User: How does a small binder grip a surface made of loops and short strands, where charged and polar groups are mixed with only a few greasy side chains? My target is a RanBP2-type domain-containing protein from Fusarium, and my binder is a 76-residue minibinder.

Target sequence: MPKPAPTTTIRDDHKYWKCKQSFVGGRTCNEKNEMSEKQCPSCGSKRDVEDEALDVYMRKIGTLFKTDTTNGTEWWHHGPSPVDPLNDLSAIK

Starting binder: SDEYDNFDEYELQILLNRIWKKVTKENAGKSPEEVAKRMIKGMRAAGMSKATMKRGVAYMKGRKPKAIVDLIDKLL

Modelled complex:
Amino acid sequence: MPKPAPTTTIRDDHKYWKCKQSFVGGRTCNEKNEMSEKQCPSCGSKRDVEDEALDVYMRKIGTLFKTDTTNGTEWWHHGPSPVDPLNDLSAIK
Amino acid sequence: SDEYDNFDEYELQILLNRIWKKVTKENAGKSPEEVAKRMIKGMRAAGMSKATMKRGVAYMKGRKPKAIVDLIDKLL
Repeated sequence: MPKPAPTTTIRDDHKYWKCKQSFVGGRTCNEKNEMSEKQCPSCGSKRDVEDEALDVYMRKIGTLFKTDTTNGTEWWHHGPSPVDPLNDLSAIK
Repeated sequence: SDEYDNFDEYELQILLNRIWKKVTKENAGKSPEEVAKRMIKGMRAAGMSKATMKRGVAYMKGRKPKAIVDLIDKLL
């Protein structure tokens, strides 16, 4: 099954990111950061491949696919938008 | 010669992260120098030329721990 093409466009619901940087010993950072923070304030890592895109509810909506090492452009895979719990309540009736 | 491998940016970045995760998990308690040597060994085992490993160092700067990345750069 082909994967969706990665994009440099930041989707409207892509509000945060989770640092997935690994440390010696196998620990993962897992710090959640605003998209305006391009470097994790907890561990110091720039956003890196496999870091997670998060929505406003901190749900995973994608992953960082690659960076352009020349200009720092980031390419993201975004998955399906999770159902907004507030919007979905009206459909449950 | 210059470069014999065909690692594009995506392939290089994903492969480096796979190697990094394996090295960091398997070498708990090891010095930065030992981790750096293990990382280089992994990069060579994956078929990276020296030129490709230098590209990998440039990518890893600011992402992986500075002490280890600087040692990799020094030892290449």

Model: Polar groups give up water when buried, so a binder must offer them new partners while covering the nonpolar patches. Everything said here about structures and binding comes from computed predictions, not measurements.

User: Take I to S at position 14 and K to A at position 25. In the binder's first helix, I14 rests against target E50, and K25 grazes target G25 and G26. Is the effect enhancing, neutral or detrimental?

Model: Enhancing, by prediction, so this design becomes the reference on which further replacements are made. S14 has no lasting contact, and A25 still grazes the glycines. Binder R63 trades its salt bridge with target D48 for contact with target T67. These contacts don't clearly explain the gain.

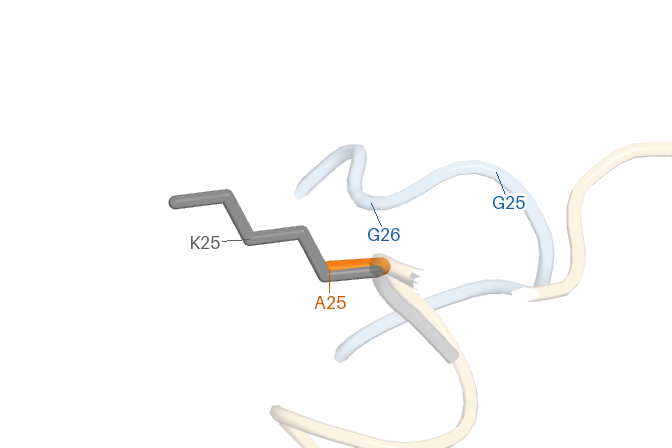
K to A at position 25 near target G25 and G26, with the old side chain gray, the new one orange and target residues blue. Dashes in these pictures mark polar contacts in a single prediction; the discussion ignores those that don't recur across predictions.

User: Would Y to Q at position 10 with T to A at position 24 make a stronger or weaker candidate? Y10 lies against target F65 and K66. T24 touches target F23 and V24, with backbone hydrogen bonds to G25 and G26.

Model: Stronger, the prediction suggests, and this is the new reference. Q10 keeps the same partners, while A24 keeps only the bond to target G25. Binder N17 now meets target V49, and binder W20 meets target V24 but loses its hydrogen bond to Q21. Smaller side chains may let the helix settle differently, though neither replacement can be credited alone.

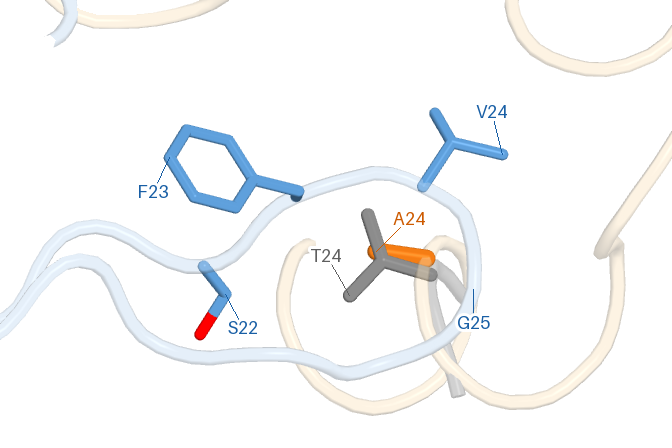
T to A at position 24, beside target S22, F23, V24 and G25.

User: In the binder's late loop, R63 hydrogen-bonds through its backbone to target Q21 and S45, bonds to the R47 backbone, and lies along K46, D48 and T67. Binder K64 touches and hydrogen-bonds to target Q21 and salt-bridges D48. If I introduce R to L at position 63 and K to R at position 64, does binding go down?

Model: Yes, predicted binding drops. L63 loses target S45, R47 and T67, while R64 keeps the salt bridge but loses Q21. Charge alone probably cannot substitute for this polar network.

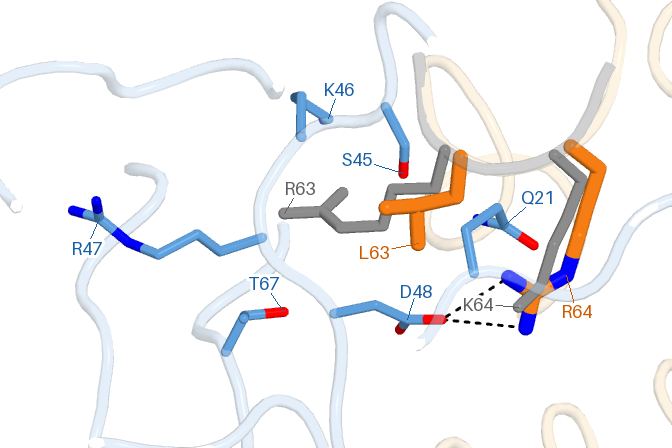
R to L at position 63 and K to R at position 64, with target Q21, S45 to D48, and T67.

User: How would you classify A to L at position 25 with G to N at position 62? A25 skims target G25 and G26, and G62 shares a backbone hydrogen bond with target K46.

Model: Detrimental to computed affinity. L25 stays peripheral, and N62 keeps the bond while leaning on target K46. Binder N17 loses contact with target V49, but the cause of the decline is unclear.

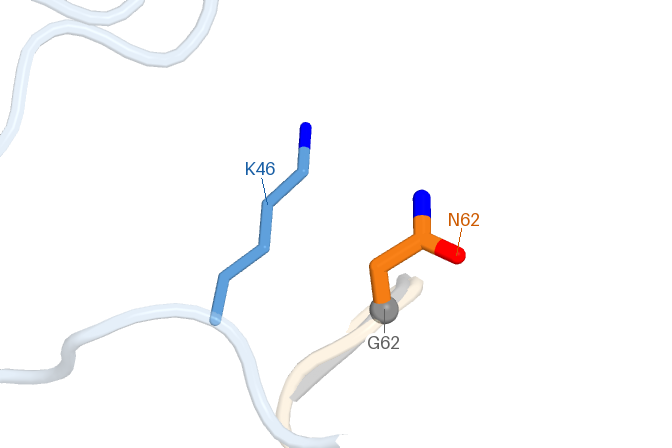
G to N at position 62, beside target K46.

User: Is a design with A to V at position 28 and K to Y at position 64 stronger or weaker? A28 brushes target V24 and G25, and K64 holds target Q21 and D48.

Model: Much weaker, as modelled. No reliable binding arrangement emerges. Tyrosine cannot form lysine's salt bridge, a plausible cause, although V28 may contribute.

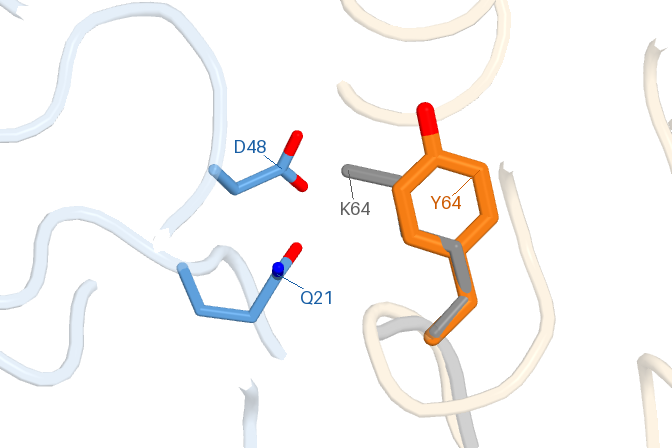
K to Y at position 64, overlaid on the reference pose, with target Q21 and D48.

User: So if I introduce K to L at both positions 61 and 64, does binding fall? K61 only skims target K46, while K64 engages target Q21 and D48.

Model: Yes, it is predicted to fall sharply, and the binder cannot be placed with confidence. Losing K64 is common to this design and the previous one, which suggests its charged tip matters.

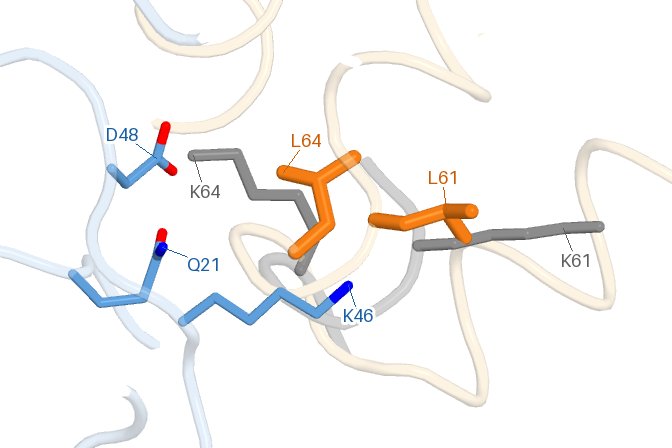
K to L at positions 61 and 64, overlaid on the reference pose, with target Q21, K46 and D48.

User: Classify Q to L at position 10, A to V at position 24 and N to E at position 27. Q10 contacts target F65 and K66, A24 bonds to the target G25 backbone, and N27 grazes target V24.

Model: Strongly detrimental in the prediction. Those contacts persist, and binder V24 adds packing against target F23 and V24. However, binder W20 and V35 lose target V24, and binder E9 loses its bond to the target T69 backbone. Added bulk may displace neighboring contacts.

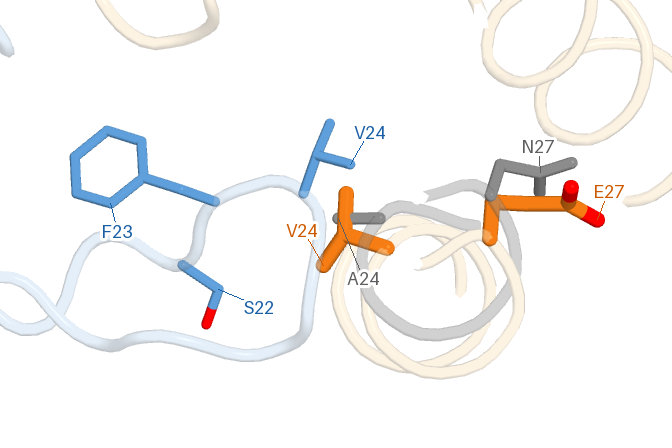
A to V at position 24 and N to E at position 27, with target S22, F23 and V24.

User: Stronger or weaker with E to F at position 9, Q to Y at position 10 and R to E at position 63? E9 hydrogen-bonds to target T69 near D68, Q10 meets target F65 and K66, and R63 lines target S45 to D48.

Model: Far weaker, by prediction, with no dependable pose. Phenylalanine cannot make glutamate's hydrogen bonds, and E63 might repel target D48.

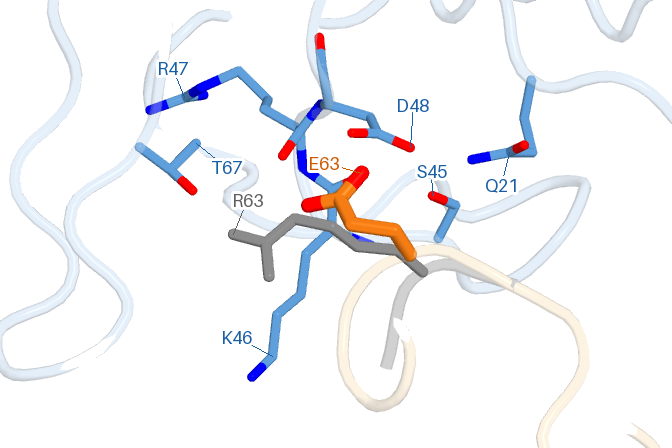
R to E at position 63, overlaid on the reference pose, with target Q21, S45 to D48, and T67.

User: Does binding go down with A to S at position 28 and R to H at position 63? A28 skims target V24 and G25, and R63 spans target Q21, S45 to D48, and T67.

Model: Yes, computed binding drops steeply. S28 remains marginal, and H63 keeps most of arginine's partners, though not target T67. Binder W20 loses packing with target V24, as does binder K64 with target Q21. Such modest shifts don't readily explain so large a drop.

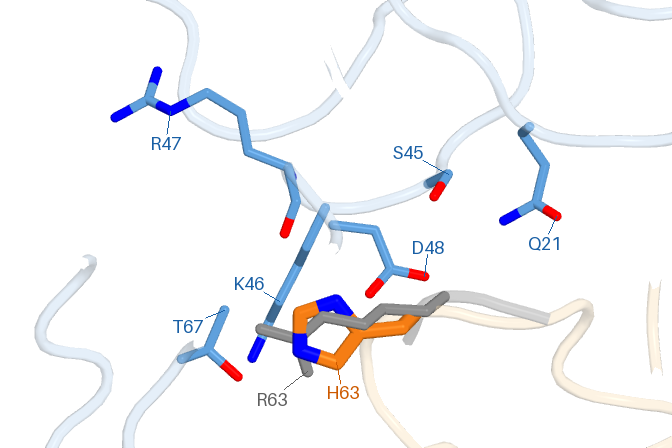
R to H at position 63, with target Q21, S45 to D48, and T67.

User: What is the effect of E to Y at position 9, Q to L at position 10 and K to E at position 61? E9 bonds to target T69, Q10 rests on target F65 and K66, and K61 brushes target K46.

Model: Highly detrimental, as modelled. E61 still brushes target K46, but neither Y9 nor L10 holds a stable contact. This end of the helix seems to lose its footing on the target.

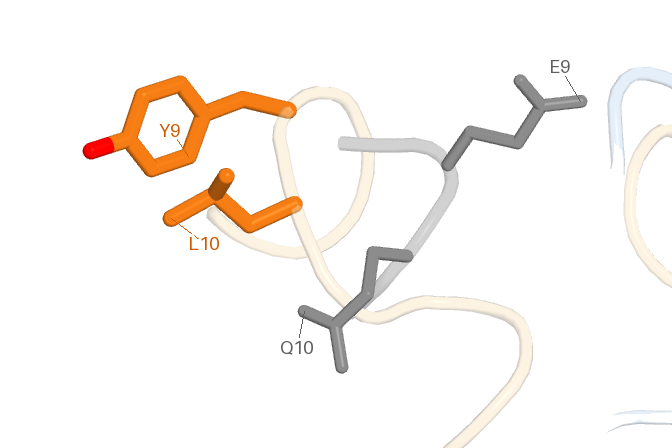
E to Y at position 9 and Q to L at position 10, with the old binder overlaid on the new pose and no target residue near enough to draw.

User: Would Q to Y at position 10 with N to Y at position 27 be stronger or weaker? Q10 touches target F65 and K66, and N27 hardly reaches target V24.

Model: Much weaker, the prediction says. Y10 retains only target F65, Y27 stays marginal, and binder R63 loses target T67. The rings may shift the binder along the strand, but their effects can't be separated.

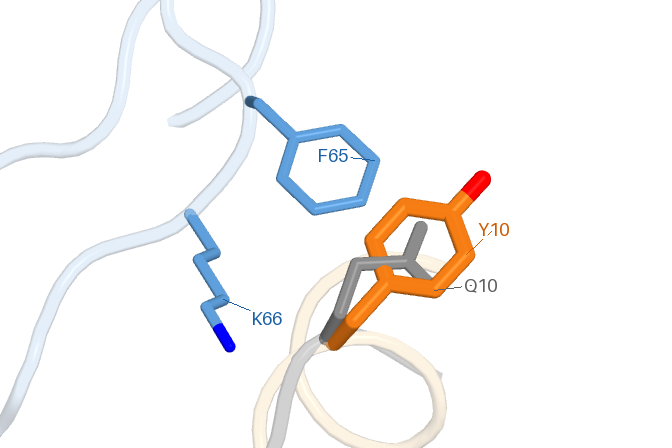
Q to Y at position 10, beside target F65 and K66.

User: If I introduce Q to V at position 10 and R to L at position 63, does binding decline? Q10 sits on target F65 and K66, and R63 runs along target S45 to D48.

Model: Yes, a large decline is predicted, with no trustworthy placement. Leucine lacks arginine's hydrogen-bonding tip and valine is a poor helix former, so both may contribute.

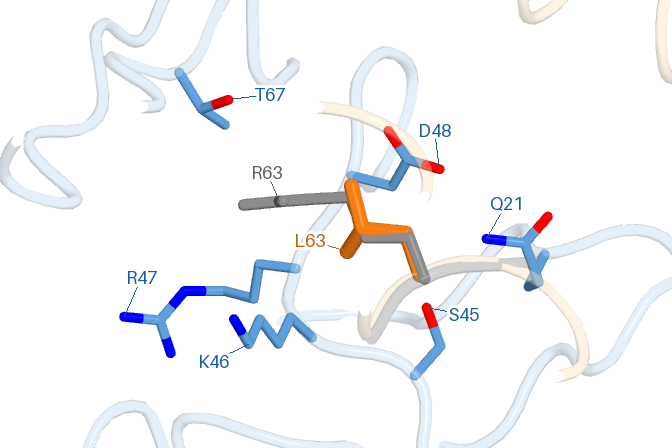
R to L at position 63, overlaid on the reference pose, with target Q21, S45 to D48, and T67.

User: Classify L to A at position 15, N to H at position 17 and A to E at position 58. L15 and A58 have no persistent target contact, while N17 touches target V49 and hydrogen-bonds to E50.

Model: Enhancing for predicted affinity, and all three replacements enter the reference. H17 bonds to the target V49 backbone and lies against V49 and E50. Binder Y59 also gains a bond to that backbone, although binder K21 loses its salt bridge to target E50 and binder Q13 a bond to target T67. A15 and E58 stay off the interface, so histidine's polar ring is the likeliest contributor, though it isn't isolated here.

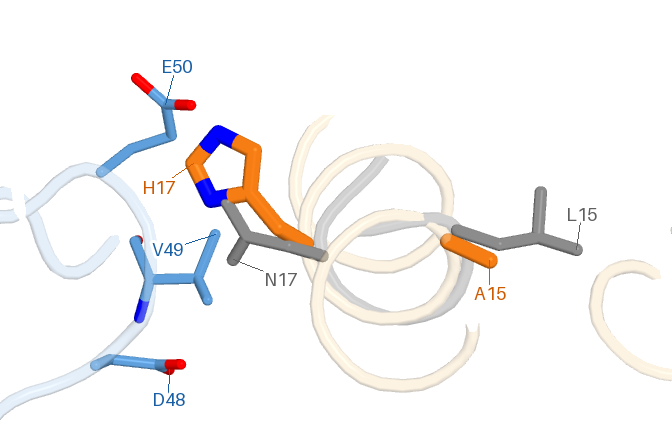
N to H at position 17 and L to A at position 15, with target D48, V49 and E50.

User: Stronger or weaker with E to F at position 9, K to R at position 61 and R to K at position 63? E9 touches target D68 and bonds to T69, K61 skims target K46, and R63 engages target Q21 and S45 to D48.

Model: Far weaker, as computed. F9 touches target D68 without the T69 bonds, and R61 has no lasting contact. K63 gains a salt bridge to target D48 and a bond to T67 but loses the R47 backbone. The lost hydrogen bonds may outweigh those gains.

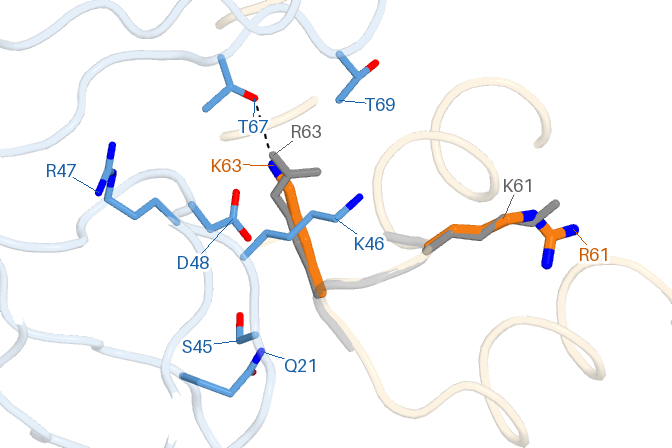
R to K at position 63 and K to R at position 61, with target Q21, S45 to D48, T67 and T69.

User: Does binding drop with Q to D at position 13, A to L at position 25 and K to I at position 64? Q13 nestles against target V49, K66 and T67, bonding to the T67 backbone. A25 grazes target G25 and G26, and K64 holds target Q21 and D48.

Model: Yes, expected binding drops greatly, and the pose is uncertain. Aspartate is shorter than glutamine and lacks its amide donor, while isoleucine cannot pair with target D48, so separate anchors may fail together.

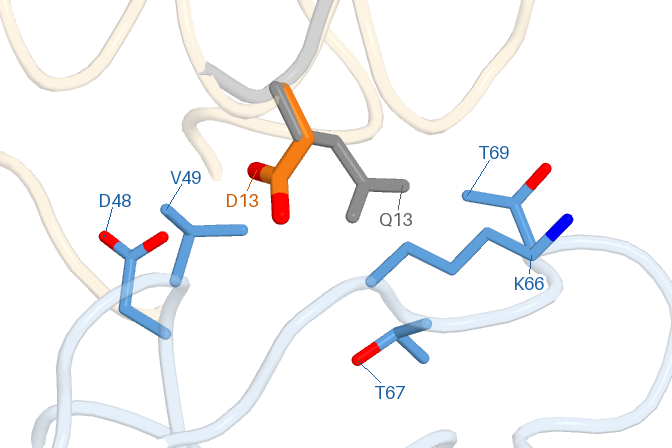
Q to D at position 13, overlaid on the reference pose, with target D48, V49, K66, T67 and T69.

User: How do you classify Q to Y at position 10, Q to N at position 13 and A to Q at position 24? Q10 meets target F65 and K66, while Q13 and A24 bond to the backbones of target T67 and G25, respectively.

Model: Severely detrimental, by prediction, with no convincing complex. N13 may fall short of the strand, or Q24 may crowd the target loop.

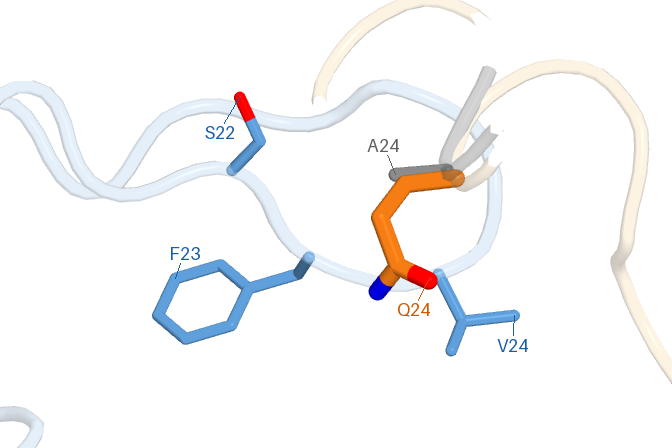
A to Q at position 24, beside target S22, F23 and V24.

User: Is Q to Y at position 10 with H to N at position 17 stronger or weaker? Q10 contacts target F65 and K66, and H17 covers target V49 and E50, bonding to the V49 backbone.

Model: Weaker, it seems from the prediction. Y10 keeps only target F65, and N17 just brushes target D48 and V49. Binder Y59 also loses the target V49 backbone, though binder K21 regains its salt bridge. This fits a useful role for histidine without proving it.

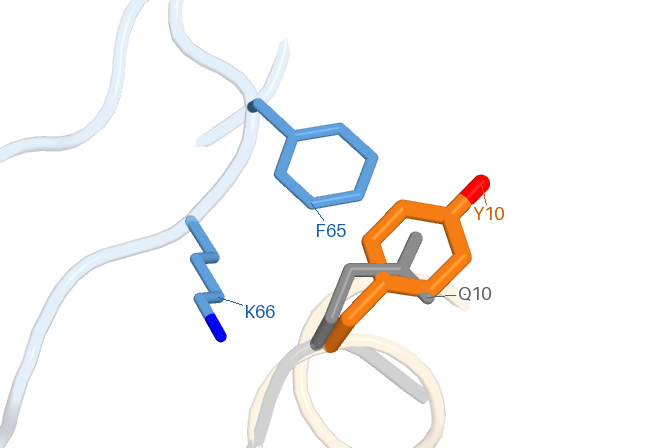
Q to Y at position 10, with target F65 and K66.

User: If I introduce Q to Y at position 10 and G to S at position 62, does binding go down? Q10 rests on target F65 and K66, and G62 bonds to the target K46 backbone.

Model: No, predicted binding holds about steady, and the reference stays. Y10 keeps both partners, and S62 keeps the bond while adding contact with target K46. Binder Q13 and Y59 lose their links to target V49. Tyrosine therefore seems tolerable here, unless serine offsets a cost.

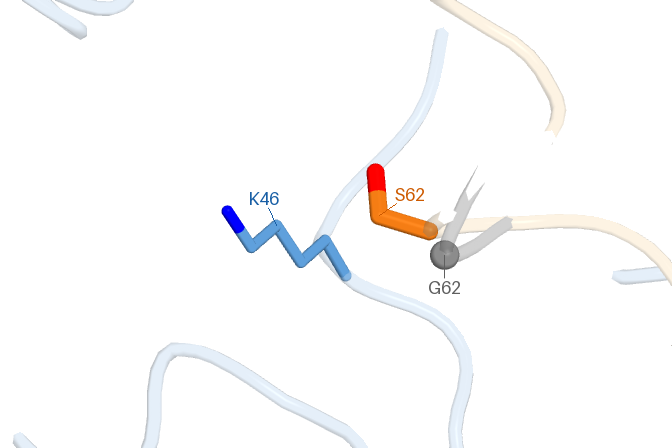
G to S at position 62, beside target K46.

User: Which design is best overall, and what does this target want?

Model: The current reference, predicted to be far better than the start, with a confident interface. It carries Y to Q at position 10, I to S at 14, L to A at 15, N to H at 17, T to A at 24, K to A at 25 and A to E at 58.

Final binder: SDEYDNFDEQELQSALHRIWKKVAAENAGKSPEEVAKRMIKGMRAAGMSKATMKRGVEYMKGRKPKAIVDLIDKLL

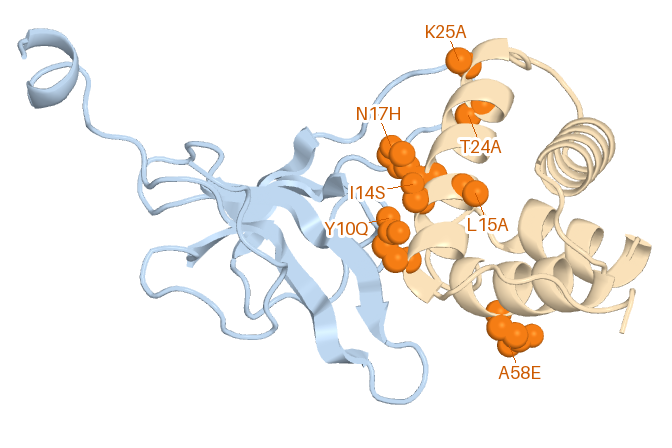
The final complex, with the target pale blue, the binder pale orange and side chains that differ from the start as orange spheres.

The predictions favor side chains that combine packing with hydrogen bonds, often to the target's backbone. On the binder's first helix, that means E9 at target T69, a full-length glutamine at 13 for target T67, histidine at 17 for target V49 and E50, and W20 for target S22 and V24. Glutamine at 10 suits target F65 and K66, and a small residue at 24 suits the loop around target G25.

Further along, they favor binder Y59 bonding to target D48 and V49, glycine or serine at 62 beside target K46, arginine at 63 reaching the target R47 backbone, and lysine at 64 joining target Q21 and D48.

They disfavor aromatic rings at binder position 9, shorter side chains at 13, bulk at 24, and replacing R63 or K64, even with the charge preserved. Because replacements always come in groups here, each single-position preference remains an inference.